Side-chain recognition between a minibinder and an FHA domain

The starting design is an 83-residue minibinder that rests two helices and a loop against an FHA domain protein from Aphanizomenonaceae. Every structure and outcome here is computed, and none is measured.

Target: MQIKLISENKLTEEQEEQVFTLPIAIGRDITQFPAVINGETVTPVVLLDSHKQISRFHAQITLENNQLYVEDKSANGTEVNGEKLLKQRRTLNSGDRLAIGNHTITVILIGLTQVSHQKSVVGCVRLHKSCK

Starting binder: NSEEEREDLKDKLQELILRVMKEYRGKIVAPALSEEEKEEIRRRAREEFGEKALPILEEILEKYRQYIKKLAYYMGLSEEELQ

Here is the predicted structure of the unmutated complex.
Amino acid sequence: MQIKLISENKLTEEQEEQVFTLPIAIGRDITQFPAVINGETVTPVVLLDSHKQISRFHAQITLENNQLYVEDKSANGTEVNGEKLLKQRRTLNSGDRLAIGNHTITVILIGLTQVSHQKSVVGCVRLHKSCK
Amino acid sequence: NSEEEREDLKDKLQELILRVMKEYRGKIVAPALSEEEKEEIRRRAREEFGEKALPILEEILEKYRQYIKKLAYYMGLSEEELQ
Repeated sequence: MQIKLISENKLTEEQEEQVFTLPIAIGRDITQFPAVINGETVTPVVLLDSHKQISRFHAQITLENNQLYVEDKSANGTEVNGEKLLKQRRTLNSGDRLAIGNHTITVILIGLTQVSHQKSVVGCVRLHKSCK
Repeated sequence: NSEEEREDLKDKLQELILRVMKEYRGKIVAPALSEEEKEEIRRRAREEFGEKALPILEEILEKYRQYIKKLAYYMGLSEEELQ
């Protein structure tokens, strides 16, 4: 399963977008990343941070039972849609925004399209009250 | 102190690795470093930090290699298959 990360460095205004296979680990020092999360091989995502605002291993993003999660591993925290997450985990939705140091990162789920879970989503709509 | 100076140098060498990787690739991606990238990293490390940085850089490059090997193991690939 894949996500697109659309990142902007607030200091330089440079914007990058790149697709990664889940799960991912995010930080400034790849040698501190786990190789495996929940039995799956990690894709490392490394951010340049000349101001040391990003922890060596800062956060991870996983897909568990068709739900995105972010877990903060950092000293300074990760903002999720403007709310600070510190050493905790929470759900993410496609389009959610993370702030990690001076980077703003929009997370877009790909490969498990919002419609590509059609059997699960369609079954929900057909078997339960409306899936809003 | 010498412990703090070593840790600061490690951070700077890691930043150098990421900068060279981004220059060669146009982005920072998977951690596997080409031999060409490693030689440029060594050249710059010597120029910026002196010969004493090279043993520390080689430790960092070996940790990168060990991490790549670990990823390859979990993906069911040999180290050679990552060439």

On the binder's first helix, Glu7, Asp8 and Asp11 form salt bridges with a basic patch made of target Arg28, Lys52 and Arg56. Further along, Leu18 lies against target Val46 and Leu48. The third helix covers target Ile30, Ala35 and their neighbours, with binder Tyr67 at the centre.

The first design carries Asp11Glu and Lys63Ile, and it scores far below the start. Asp11 had paired with all three basic target residues, and Lys63 had touched target Thr31. The variant cannot be placed reliably, and the loss cannot be assigned to either substitution.

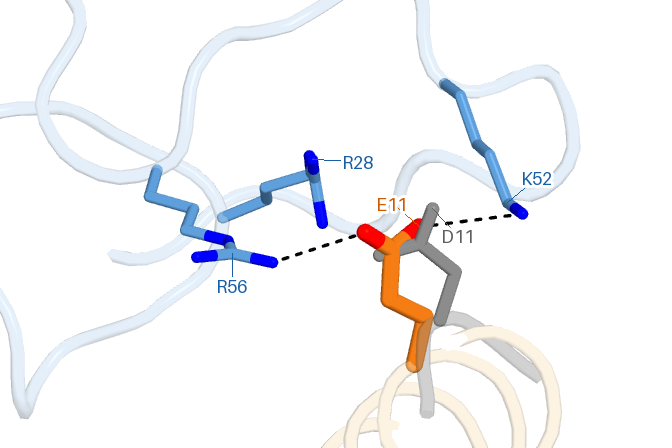
Asp11Glu beside target Arg28, Lys52 and Arg56, with the old side chain gray, the new one orange and target residues blue. Only one of the repeated predictions is pictured each time, with dashes for its possible hydrogen bonds; the text goes by what most predictions agree on, which may be fewer bonds.

Leu18Ile with Pro31Tyr comes out ahead in the prediction. Ile18 keeps target Val46 but gives up Leu48, while Tyr31 in the loop grazes target Thr43 and Pro44, where proline made no lasting contact. Binder Arg19 replaces Ile28 against target Leu48, and binder Val29 gains target Phe20. Either substitution could be responsible, and both are carried forward.

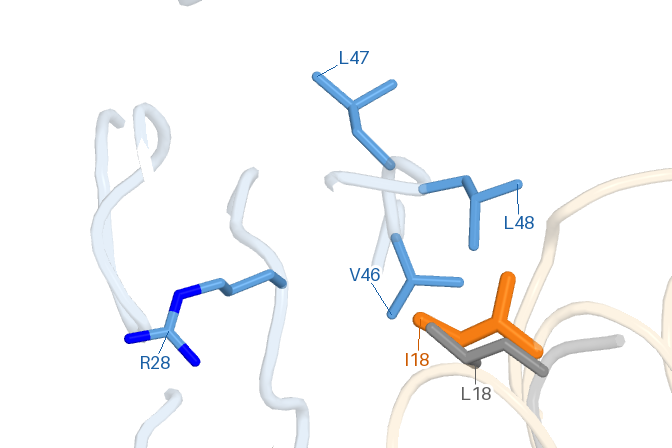
Leu18Ile with target Arg28, Val46 and Leu48.

Glu15Asn leaves the prediction essentially level. Glutamate only skirted the target loop from Leu48 to Ser50, whereas asparagine hydrogen-bonds to the Asp49 backbone. Binder Asp11 loses its packing against target Lys52, perhaps offsetting that gain, and the substitution is not kept.

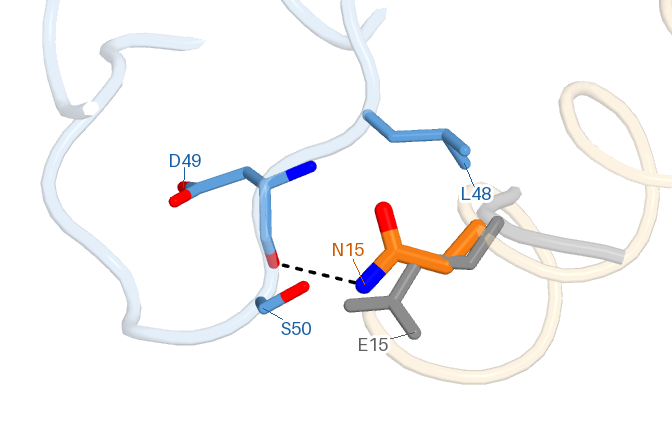
Glu15Asn with target Leu48, Asp49 and Ser50.

With Asp11Thr and Tyr64Ala, the modelled interaction gets much weaker, and no dependable arrangement emerges. Threonine lacks the charge that Asp11 offered the basic patch, and alanine lacks the ring that met target Ile30. Either loss could matter.

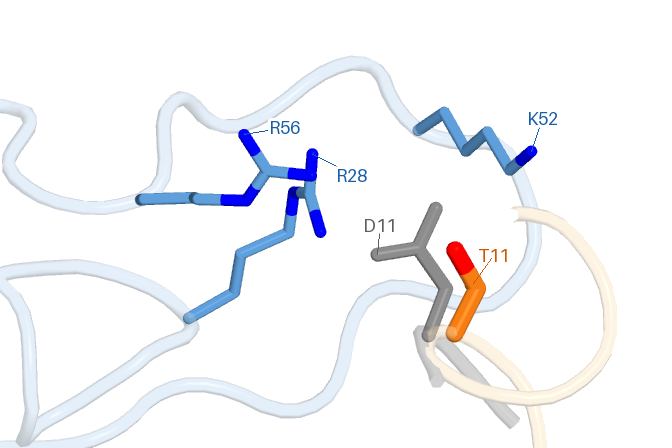
Asp11Thr, overlaid on the earlier pose, near target Arg28, Lys52 and Arg56.

A design combining Glu15Asp, Ile18Met, Lys22Ala and Tyr64Phe falls far behind in the prediction. It removes the lysine that paired with target Glu16 and alters the side chains on target Val46 and Ile30. Its placement is uncertain, so the cause stays open.

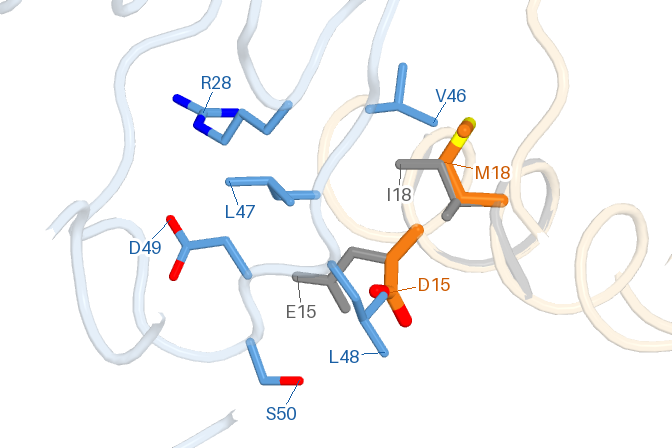
Ile18Met and Glu15Asp, overlaid on the earlier pose, near target Val46, Leu48 and Asp49.

Glu15Gln, Ile18Leu, Arg19Asn and Lys63Leu together score on a par with the best design so far. Gln15 bonds to the backbone of target Asp49, and Leu18 regains target Leu48 as Asn19 largely lets go of it. Leu63 meets target Thr31 as lysine did, while binder Val29 loses target Phe20. The exchanges appear to balance, and none is kept.

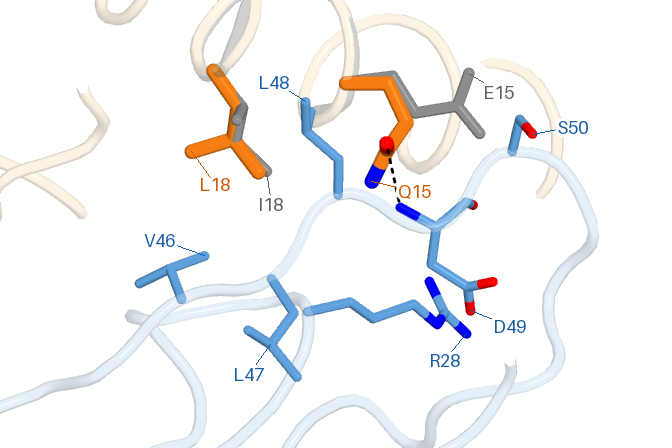
Ile18Leu and Glu15Gln near target Val46, Leu48 and Asp49, with the old binder overlaid on the new pose.

Glu15Arg makes no appreciable difference to the prediction and is set aside. Arg15 settles against target Leu48, but binder Arg19 loses that same contact. Tolerance of a reversed charge suggests that the acid at position 15 contributes little.

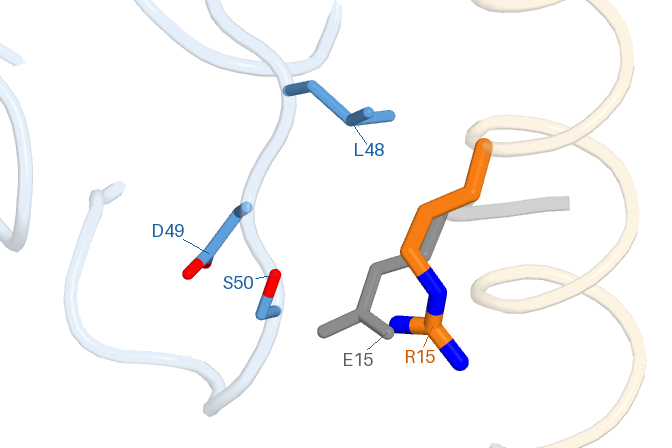
Glu15Arg with target Leu48, Asp49 and Ser50.

Leu71Phe, in the third helix, scores far below the best design so far. Leucine fitted among target Ala35, Thr41 and Pro44, and with phenylalanine the binder finds no convincing position. The rigid ring is probably too large or poorly shaped for this space.

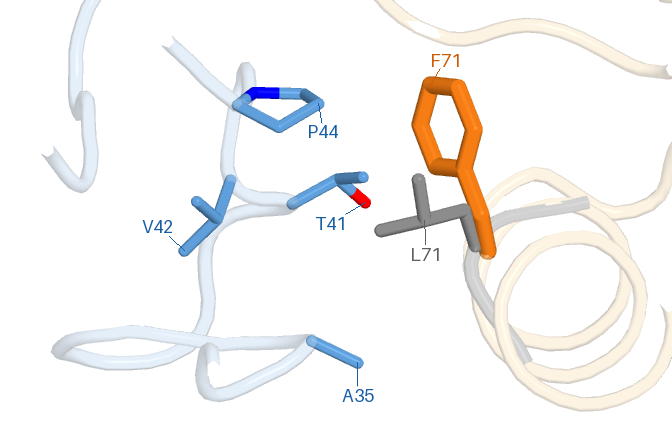
Leu71Phe with target Ala35, Thr41 and Pro44.

Val29Ile, Ala30Tyr, Tyr67Phe and Met75Trp make the modelled interaction much weaker, leaving the complex ill defined. Phe67 lacks the hydroxyl that presumably bonded to the backbone of target Pro34. Tyrosine may also crowd target Ile30 and Val46, where the small Ala30 sat, but these effects cannot be separated from the other changes.

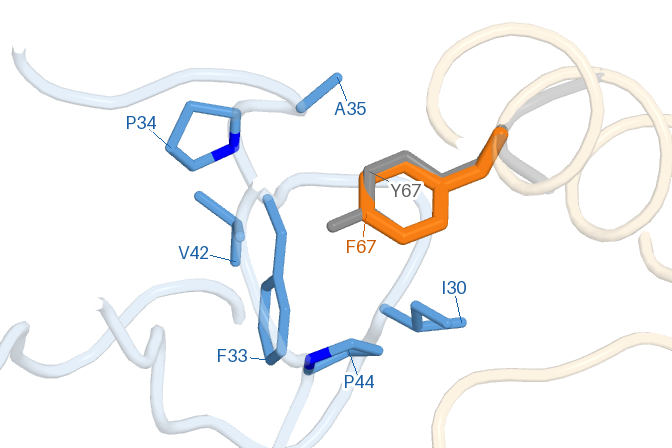
Tyr67Phe, overlaid on the earlier pose, among target Ile30, Phe33, Pro34 and Pro44.

Pairing Leu71Phe with Tyr74Ala puts the design far behind in the prediction, again without a trustworthy placement. Tyr74 had covered target Ala35, Val36 and Thr41. Trimming this neighbour, one helical turn away, does not rescue the phenylalanine.

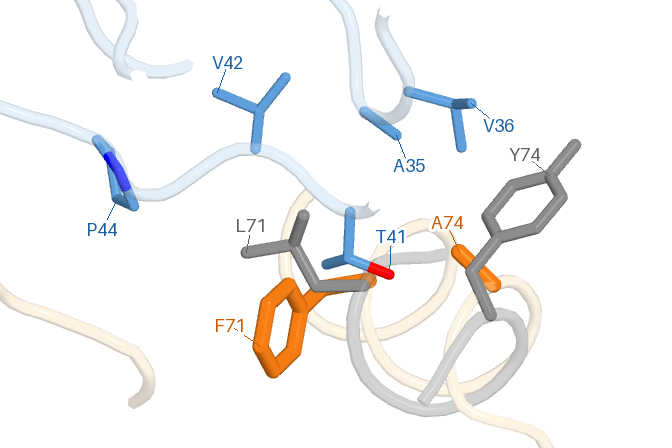
Leu71Phe and Tyr74Ala with target Ala35, Val36, Thr41 and Pro44.

Tyr64Leu scores below the best design so far. Leucine still reaches target Ile30, though it may cover it less fully than a ring does. On the first helix, Asp11 also loses its salt bridge to target Arg56.

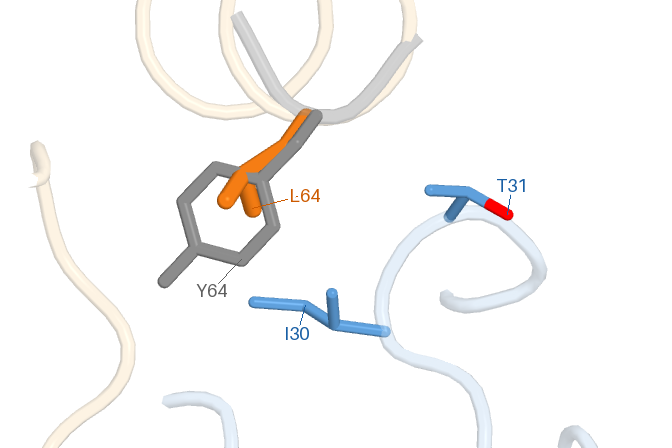
Tyr64Leu with target Ile30 and Thr31.

With Gln14Phe, the modelled interaction gets far weaker. Glutamine hydrogen-bonded to target Asp29, whereas phenylalanine merely lies against Asp29 and Thr31. Binder Asp11 loses target Arg56, and binder Tyr67 its packing with target Pro34. Covering a carboxylate with a nonpolar ring probably costs more than the contacts gained elsewhere repay.

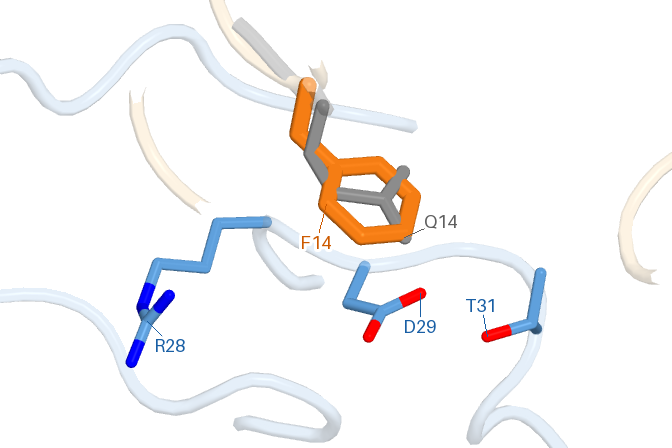
Gln14Phe with target Arg28, Asp29 and Thr31.

Asp8Trp with Tyr67Leu comes out far behind in the prediction, and its position on the target is unresolved. One substitution removes the acid paired with target Lys52. The other removes the ring nestled among target Ile30, Phe33, Pro34, Ala35 and Pro44. Both are plausible causes.

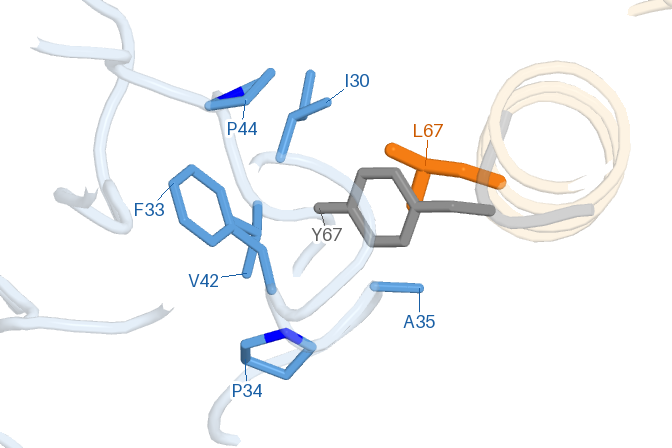
Tyr67Leu among target Ile30, Phe33, Pro34 and Pro44.

The combination of Gln14Glu, Glu15Asp, Ile18Val and Tyr31Trp scores below the best design so far. Glu14 gains salt bridges to target Arg28 and Arg56 but brings its negative charge close to target Asp29. Val18 touches target Val46 and Leu48, Asp15 stays peripheral, and Trp31 finds no consistent partner. Charge repulsion may contribute, although it is not tested alone.

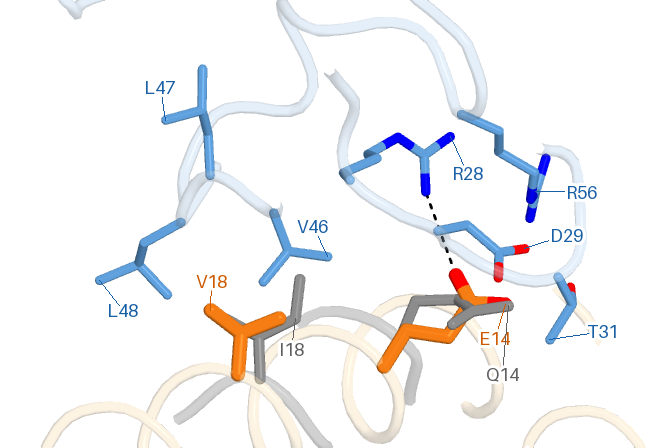
Ile18Val and Gln14Glu with target Arg28, Asp29, Val46 and Arg56.

Tyr64Trp makes the modelled interaction stronger and is carried forward. Tryptophan rests on target Ile30 just as tyrosine did, so no new partner explains the gain. A broader ring may cover that side chain better, which would also fit the poorer result with leucine.

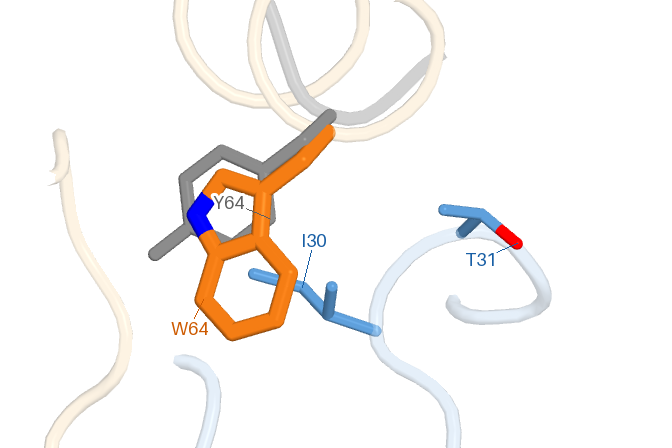
Tyr64Trp with target Ile30 and Thr31.

A design with Asp8Glu, Glu15Asn, Lys27Arg and Ile28Ser scores above the best design so far, and all four are kept. In the binder loop, Ser28 trades isoleucine's packing against target Phe20 and Val45 for hydrogen bonds to target Glu16 and Gln18, while preserving its backbone bonds. Arg27 only brushes that glutamine. Glu8 holds target Lys52, although binder Asp11 loses its bridge there, and Asn15 bonds to the backbone of target Asp49. Glu15Asn was neutral earlier, which hints that the benefit lies elsewhere without isolating it.

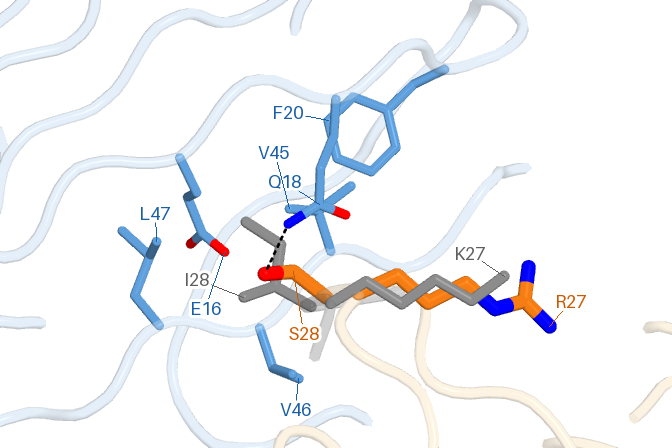
Ile28Ser and Lys27Arg with target Glu16, Gln18, Phe20 and Val46.

Asn15His comes out behind in the prediction. Histidine exchanges the bond to the backbone of target Asp49 for one to Ser50 and contact with Leu48, while binder Ser28 loses a hydrogen bond to target Gln18. The new contacts apparently do not make up for the old, and asparagine stays.

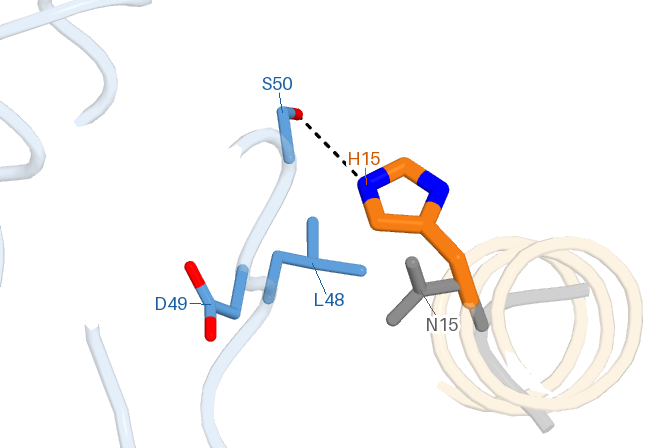
Asn15His with target Leu48, Asp49 and Ser50.

The best design overall carries Asp8Glu, Glu15Asn, Leu18Ile, Lys27Arg, Ile28Ser, Pro31Tyr and Tyr64Trp. It scores far above the start, and its interface is predicted with confidence.

Final binder: NSEEEREELKDKLQNLIIRVMKEYRGRSVAYALSEEEKEEIRRRAREEFGEKALPILEEILEKWRQYIKKLAYYMGLSEEELQ

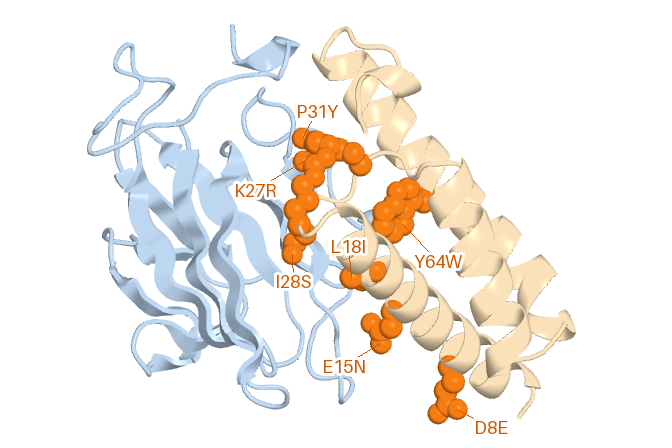
The final complex, with the target pale blue, the binder pale orange and side chains that differ from the start as orange spheres.

On the binder's first helix, the predictions favor acids at positions 7, 8 and 11, facing target Arg56, Lys52 and Arg28. They also favor a neutral hydrogen-bonding side chain at 14, beside target Asp29, and an aliphatic one at 18, on target Val46. Position 15 is more tolerant, though asparagine is preferred to histidine. In the best design's loop, the small Ser28 and Ala30 pair their backbones with the target strand at Val46 and Pro44.

On the third helix, the predictions favor a broad aromatic ring at 64 over target Ile30, tyrosine at 67 to combine packing with a hydrogen bond, and leucine at 71. The clearest things to avoid are phenylalanine at 14 or 71 and leucine at 64, each unfavorable alone. Replacing binder Asp11 or Tyr67 also looks risky, although that evidence comes only from combined substitutions.